# Designing a nanobody against a DUF995 protein

The target, a DUF995 domain-containing protein from Gammaproteobacteria: MLTLNAKKSVYLTLAAAVTSAALLVSGAANANSAPSAQEISDAVSDHSYQGSMSEPNSGFNEYYAPDGTIHGKGYTGEWTTRAGEMCFAYGEGPTCYGVSLDGPSMVLRMDGEIKGSGMLIPGNTVK

The starting nanobody: DVQLQASGGGSVQAGGSLRLSCVASQNVDNFATLGWYRQVPGSQRERVALIQPGLIKYAGSVEGRFTISRDNAKNSIYLQMNNLKPEDSAVYYCRAYSNTDYWGQGTQVTVSS

Predicted complex (target, then binder):
Amino acid sequence: MLTLNAKKSVYLTLAAAVTSAALLVSGAANANSAPSAQEISDAVSDHSYQGSMSEPNSGFNEYYAPDGTIHGKGYTGEWTTRAGEMCFAYGEGPTCYGVSLDGPSMVLRMDGEIKGSGMLIPGNTVK
Amino acid sequence: DVQLQASGGGSVQAGGSLRLSCVASQNVDNFATLGWYRQVPGSQRERVALIQPGLIKYAGSVEGRFTISRDNAKNSIYLQMNNLKPEDSAVYYCRAYSNTDYWGQGTQVTVSS
Repeated sequence: MLTLNAKKSVYLTLAAAVTSAALLVSGAANANSAPSAQEISDAVSDHSYQGSMSEPNSGFNEYYAPDGTIHGKGYTGEWTTRAGEMCFAYGEGPTCYGVSLDGPSMVLRMDGEIKGSGMLIPGNTVK
Repeated sequence: DVQLQASGGGSVQAGGSLRLSCVASQNVDNFATLGWYRQVPGSQRERVALIQPGLIKYAGSVEGRFTISRDNAKNSIYLQMNNLKPEDSAVYYCRAYSNTDYWGQGTQVTVSS
């Protein structure tokens, strides 16, 4: 979870979307694009996100079920994706964050500032 | 069953401070949303502050003056209210959401000019 910050300074514009056989993909098309809704969904669905946020007592440990539900310790929520963003609703919302993916790593941004970072782990790690 | 008990309201002069407390009957880590809301008679309940995973958010009218926090060891949620104004007068309710909403009974805050 991230604290809103009005400061806007740096964007990560690199999103890795790769097709190996598509030499006709001029190679540059995915260098400046955010991940698609499908790419984010594929990365997070049936995975748990364990990470840290910039606020005290704000670490993440929650599971993203394929049906669009979030399962945390003692609570549920809803997740969705759209181009470049993942959105979270916990009885109120949604709140949407820009997403950067690098292997199992996911970074969440709001207004260009990193609000959280962590690892996507296959399956449900929430007890 | 979840129970929330709010306290700490009272009467104060403008410019003063109050600290609201809300004690939950279970660990506050079990809730996705923790918050404080307020209501004046004849109006809808409005959000004052909330905590969600990775997010603390304030109504614009209280930002910089109010601070929401929690103490997991005491199963408690707090609202520190500084530089109070007459327009802050309301009944304040704490909220906890897991997969359903739980509300405290409210505590009255009255700020006189």

The site includes the target's Phe60, Tyr75 and a loop running from Tyr90 to Glu92. Initially, nanobody Ala32 and Pro53 lie against the target's aromatic rings, while Arg47 and Arg95 form salt bridges with its Glu92. Every structure and outcome here is computed, and none is measured.

Numbering is sequential along each chain, without an antibody scheme. Mutations are always in the nanobody, whose binding loops are the CDRs. Each mutant is built on, and compared with, the baseline: the best design so far.

## The Tyr90 loop and its surroundings

What happens with asparagine in place of Leu50 and Leu55 in CDR2 and Arg95 in CDR3?

Result: The mutant underperforms in silico. Asn55 packs against target Tyr97, but Asn50 makes no lasting contact and the pose shifts. Short, neutral Asn95 loses arginine's salt bridge to target Glu92 and hydrogen bond to Gly91, a plausible cause, though not an isolated one.

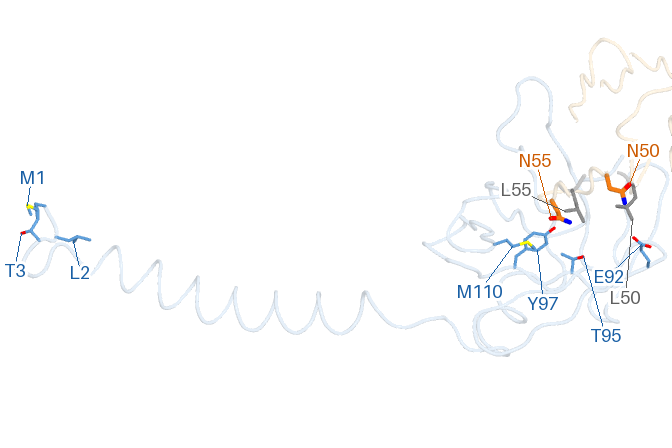
Asparagine in place of Leu50 and Leu55 near target Glu92, Thr95 and Tyr97, with old side chains gray, new ones orange and target residues blue. Throughout, dashed lines are the polar contacts of just the one model drawn; the text follows the consensus of the predictions, so the two can differ.

How does glutamate in place of Lys57, in CDR2, fare?

Result: Computed binding goes down. Neither side chain holds a steady contact, yet hydrogen bonds to target Thr76, Gly91 and Glu92 disappear elsewhere. The local contacts do not explain why.

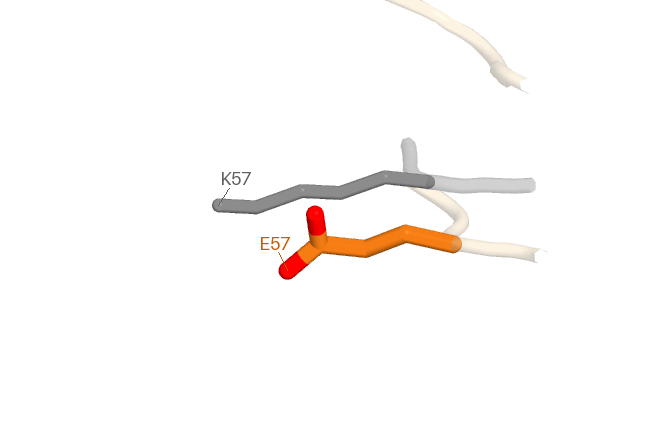
Glutamate in place of Lys57, with no target residue near enough to draw.

What about arginine in place of Phe31 (CDR1) and Ser98 (CDR3), methionine in place of Leu50, and phenylalanine in place of Arg95?

Result: The combination is predicted to be severely damaging, and no reliable pose emerges. Phenylalanine cannot reproduce Arg95's salt bridge, and arginine is much bulkier than Ser98, which lay against target Tyr75. Either could matter.

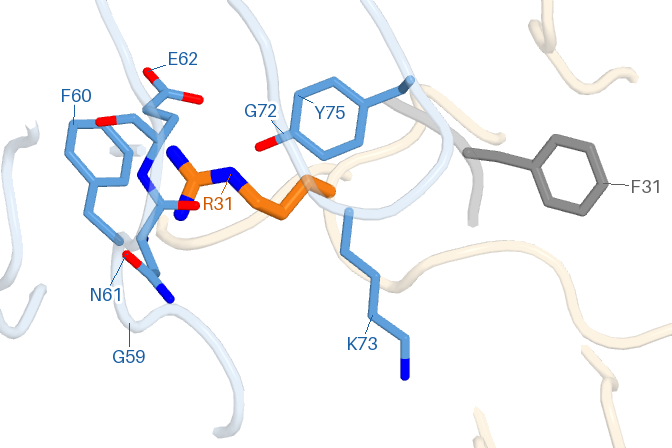
Arginine in place of Phe31, overlaid on the earlier pose near target Phe60, Glu62 and Tyr75.

Does the interface change with leucine in place of Asn30, methionine in place of Phe31, and alanine in place of CDR2's Gln52?

Result: It deteriorates sharply in the model, leaving the nanobody's placement uncertain. The original CDR1 residues only grazed the target around Tyr75, whereas Gln52 packed against its Tyr90. Shortening Gln52 may remove support, but the blame cannot be assigned.

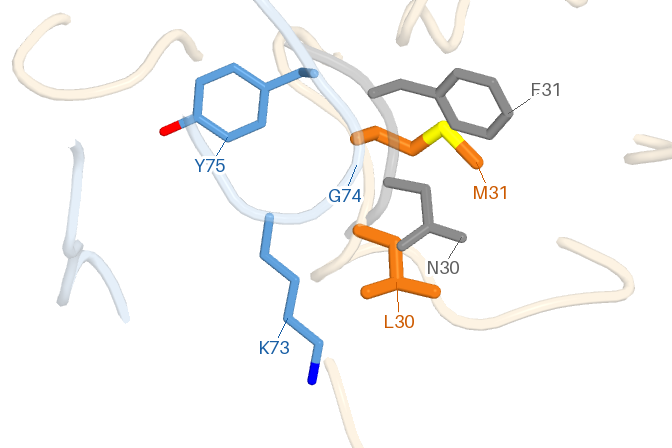
Leucine and methionine in place of Asn30 and Phe31, near target Lys73, Gly74 and Tyr75.

What does valine in place of Thr33 do in CDR1?

Result: The modelled interface deteriorates. Valine has threonine's shape without its hydroxyl, so packing replaces the hydrogen bond to target Tyr90's backbone. Bonds to target Gly91 and Thr76 also go, suggesting that the hydroxyl helps steady this pose.

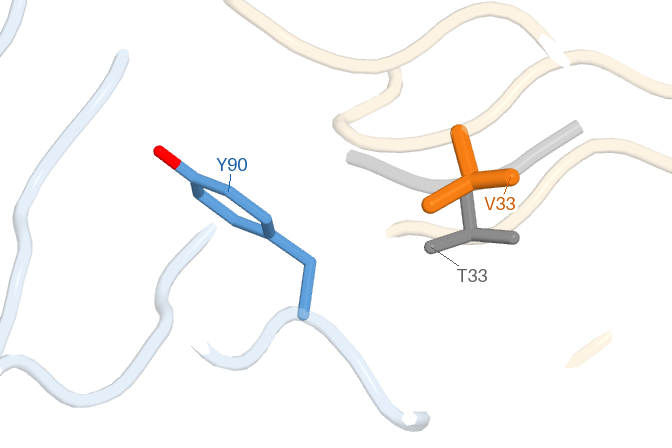
Valine in place of Thr33, beside target Tyr90.

## CDR2 and the target's strands

How does alanine in place of Leu55 compare?

Result: This mutant underperforms in silico. Leucine brushed target Thr95 and Tyr97; alanine brushes only Tyr97. Its neighbours gain contacts, but nanobody Ser98 loses its backbone bond to target Thr76. A methyl group may be too small here.

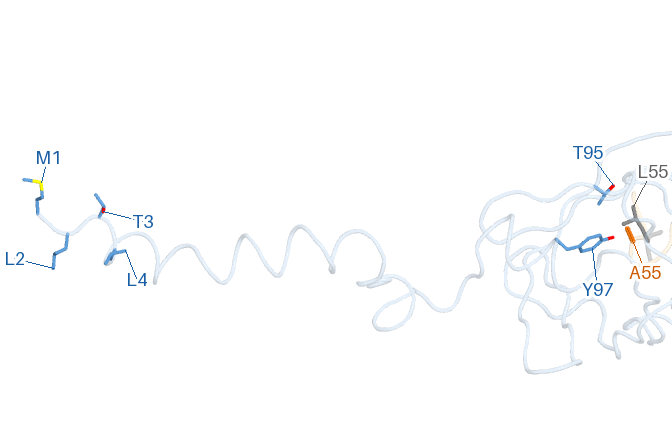
Alanine in place of Leu55, near target Thr95 and Tyr97.

What follows from serine in place of CDR1's Ala32, valine in place of Leu55, and glutamate in place of Lys57?

Result: Computed binding goes up, and this mutant becomes the baseline. The pose shifts: Val55 packs against target Tyr97, Glu57 hydrogen-bonds to it, and Ser32 keeps alanine's contacts with target Tyr75 and Tyr90. Nanobody Thr33, Tyr37 and Arg47 give up their bonds to the Tyr90 loop. Glu57 alone lowered predicted binding, so its value probably depends on its companions.

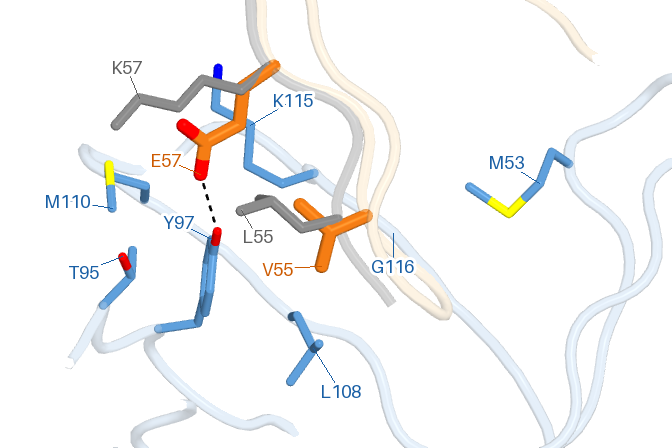
Valine and glutamate in place of Leu55 and Lys57 near target Tyr97 and Lys115, with the old binder overlaid on the new pose.

Does valine in place of Ile56, in CDR2, matter?

Result: It is predicted to be tolerated, and the baseline stays. Isoleucine packs against target Met53 and pairs its backbone with Lys115; the shorter valine only grazes both, at little apparent cost.

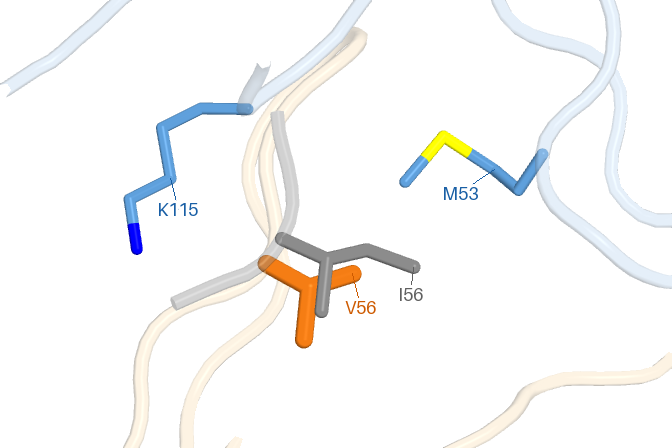
Valine in place of Ile56, near target Met53 and Lys115.

And alanine in place of Pro53, in the same loop?

Result: The mutation is predicted to be advantageous and is carried forward. Proline touched target Phe60, Glu62, Tyr75 and Tyr90, while alanine keeps only Glu62. Lost contacts cannot explain a gain; removing the ring may let CDR2 settle, as Val55 now reaches target Lys115.

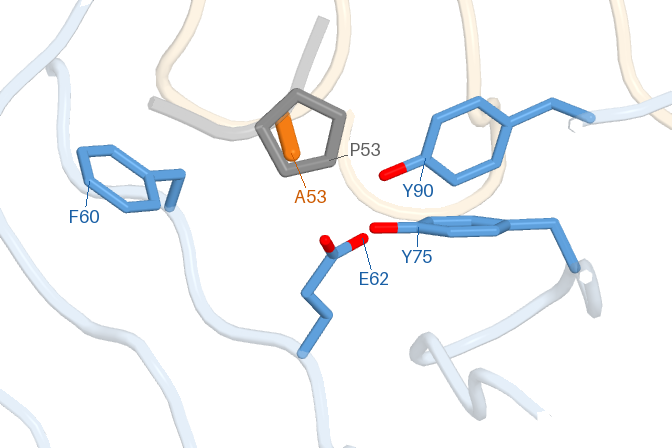
Alanine in place of Pro53, among target Phe60, Glu62, Tyr75 and Tyr90.

## Lys73 and the aromatic patch

What comes of glutamine in place of Asn27 and valine in place of Ser32 in CDR1, with leucine in place of Ala53?

Result: Computed binding drops steeply. Gln27 loses a faint contact with target Lys73, Val32 keeps serine's partners, and Leu53 trades target Glu62 for Tyr90. The pose shifts, breaking CDR2's bonds to target Lys115 and Tyr97, possibly because of the added bulk.

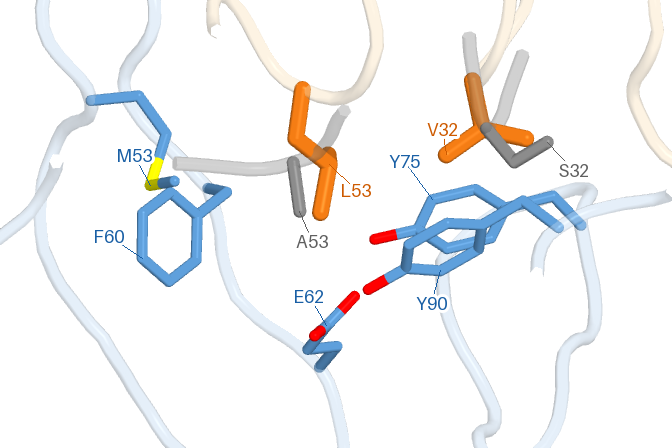
Leucine and valine in place of Ala53 and Ser32, near target Phe60, Glu62, Tyr75 and Tyr90.

How about glutamate in place of Asp29 in CDR1, proline in place of Ser32, and leucine in place of Val55?

Result: The modelled interface deteriorates. The longer Glu29 gains a salt bridge with target Lys73, Pro32 keeps the tyrosine contacts, and Leu55 additionally reaches target Phe88 and Leu108. These richer contacts leave the decline unexplained.

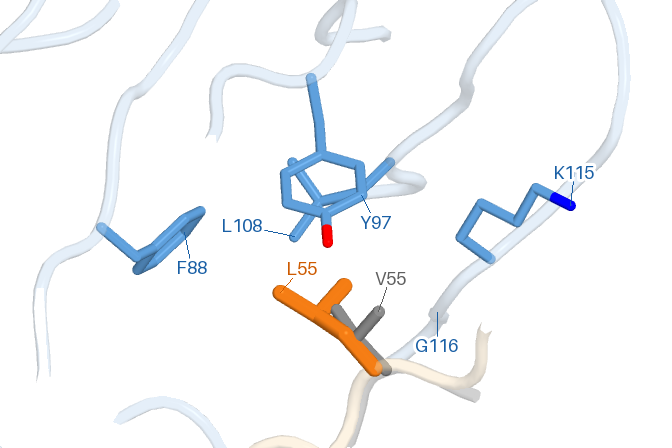
Leucine in place of Val55, among target Phe88, Tyr97, Leu108 and Lys115.

What if the nanobody has alanine in place of Ser32, proline in place of Ala53, and arginine in place of its own Tyr97 in CDR3?

Result: Computed binding holds level, so the baseline is unchanged. Ala32 keeps the same partners, Pro53 regains target Phe60 and Tyr90, and Arg97 adds a hydrogen bond to target Tyr90's backbone. That bond might offset a cost of restoring proline.

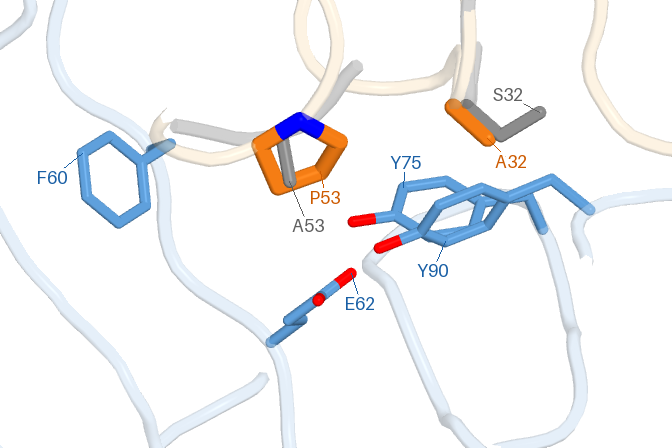
Proline and alanine in place of Ala53 and Ser32, near target Phe60, Glu62, Tyr75 and Tyr90.

Where do glutamate in place of Asp29, proline in place of Ser32, valine in place of Ala53 and alanine in place of Gly54 lead?

Result: The mutant outperforms the baseline in silico and replaces it. Glu29 forms a salt bridge with target Lys73, and Pro32 lies against its Tyr75 and Tyr90. Val53 extends from target Glu62 to Phe60, Tyr75 and Tyr90, while Ala54 packs against Tyr49 and Phe60 where glycine made only glancing contacts. Glu29 and Pro32 also appeared in an underperforming mutant, so compact nonpolar groups at 53 and 54, or keeping Val55, may make the difference.

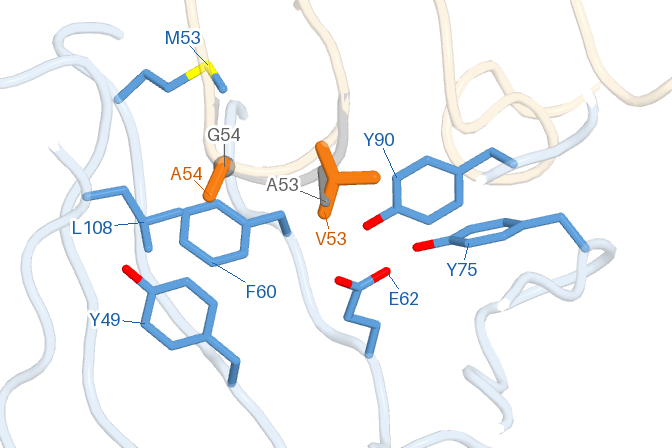
Valine and alanine in place of Ala53 and Gly54, near target Tyr49, Phe60, Glu62, Tyr75 and Tyr90.

## CDR3 and CDR2 across the site

Is glycine in place of Asn99, in CDR3, of any consequence?

Result: The mutation is predicted to be neutral and is not kept. Asparagine only skimmed target Tyr90 and Gly91, and glycine still skims Tyr90, so the side chain probably contributes little.

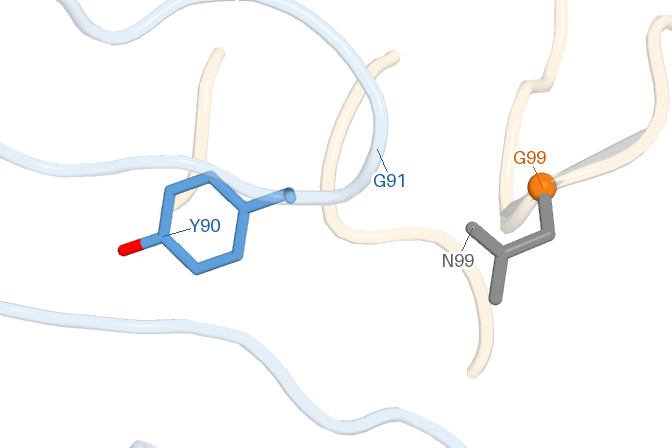
Glycine in place of Asn99, near target Tyr90 and Gly91.

What happens with histidine in place of Thr33, leucine in place of Val53 and nanobody Tyr97, and valine in place of Ile56?

Result: The modelled interface deteriorates badly. Leu53 gains target Tyr49 but loses Tyr75 and Tyr90, and Leu97 loses tyrosine's hydrogen bond to target Gly91. His33 stays peripheral and Val56 retains isoleucine's contacts, making the leucines the likelier causes.

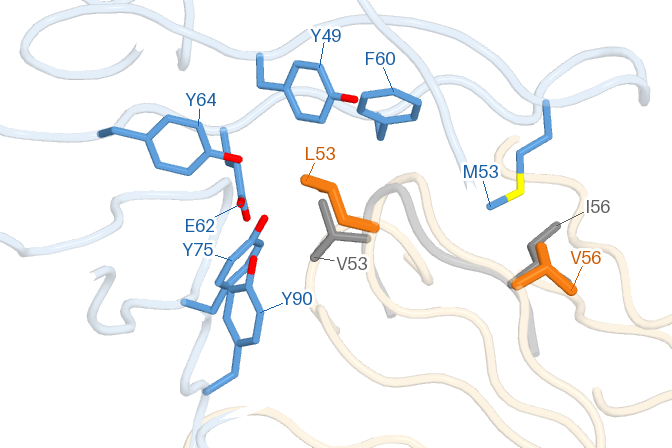
Leucine and valine in place of Val53 and Ile56, near target Tyr49, Met53, Phe60 and Glu62.

How does the nanobody fare with leucine in place of Ala54 and Tyr97, asparagine in place of Arg95, and serine in place of Asn99?

Result: It underperforms by a wide margin in silico. Leu54 additionally reaches target Phe88 and bonds through its backbone to target Tyr97, but the pose shifts. The mutated CDR3 residues all lose contact, and the salt bridges from Arg95 and Glu29 vanish, although Arg47 regains target Glu92. Crowding at 54 and lost polar groups could both contribute.

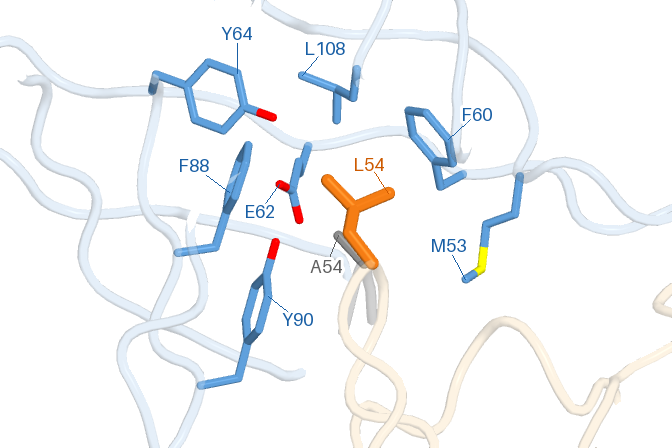
Leucine in place of Ala54 near target Phe60, Phe88 and Tyr90, with the old binder overlaid on the new pose.

What does methionine in place of Ile56 do?

Result: Computed binding is essentially unchanged, and isoleucine stays. Methionine preserves the packing on target Met53 and the bond to Lys115, which uses backbone atoms and needs no particular side chain.

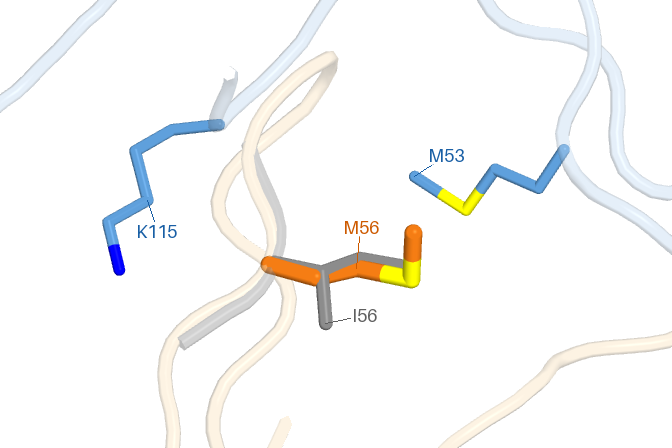
Methionine in place of Ile56, near target Met53 and Lys115.

## What this target wants

The best design carries Glu29, Pro32, Val53, Ala54, Val55 and Glu57, and far outperforms the starting nanobody in silico, with a confidently predicted interface.

Its sequence: DVQLQASGGGSVQAGGSLRLSCVASQNVENFPTLGWYRQVPGSQRERVALIQVAVIEYAGSVEGRFTISRDNAKNSIYLQMNNLKPEDSAVYYCRAYSNTDYWGQGTQVTVSS

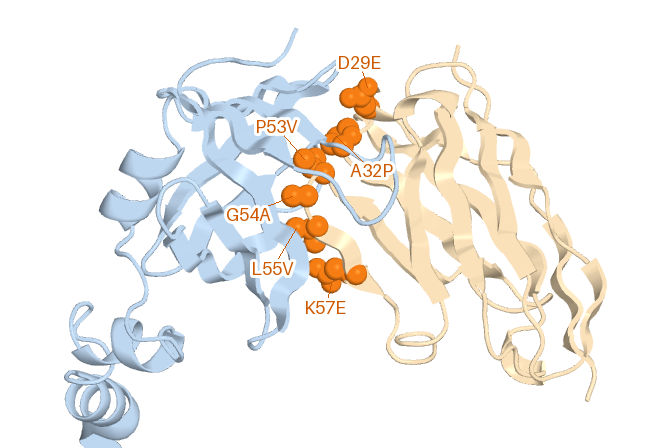
The final complex, with the target pale blue, the nanobody pale orange and side chains differing from the start as orange spheres.

The predictions favor compact nonpolar side chains on the target's aromatic patch: Pro32 against Tyr75 and Tyr90, Val53 and Ala54 around Phe60, and Val55 against Tyr97. Position 56 accepts isoleucine, valine or methionine beside target Met53.

Around this core, the favored design pairs Glu29 with target Lys73, Glu57 with target Tyr97, Arg95 with target Glu92, and its own Tyr97 with target Gly91. Framework Arg70 and Asn72 hydrogen-bond to the backbone of the target's Asn57–Gly59 loop. Most of the retained mutations arrived in groups, so their individual worth is uncertain.

The predictions argue against leucine at 53 or 54, replacing Arg95 with a neutral residue, and leucine at 97, though each was tried only alongside other mutations. Alanine at 55 and valine at 33 each lower computed binding in the starting pose. Above all, avoid adding bulk merely to touch more of the target.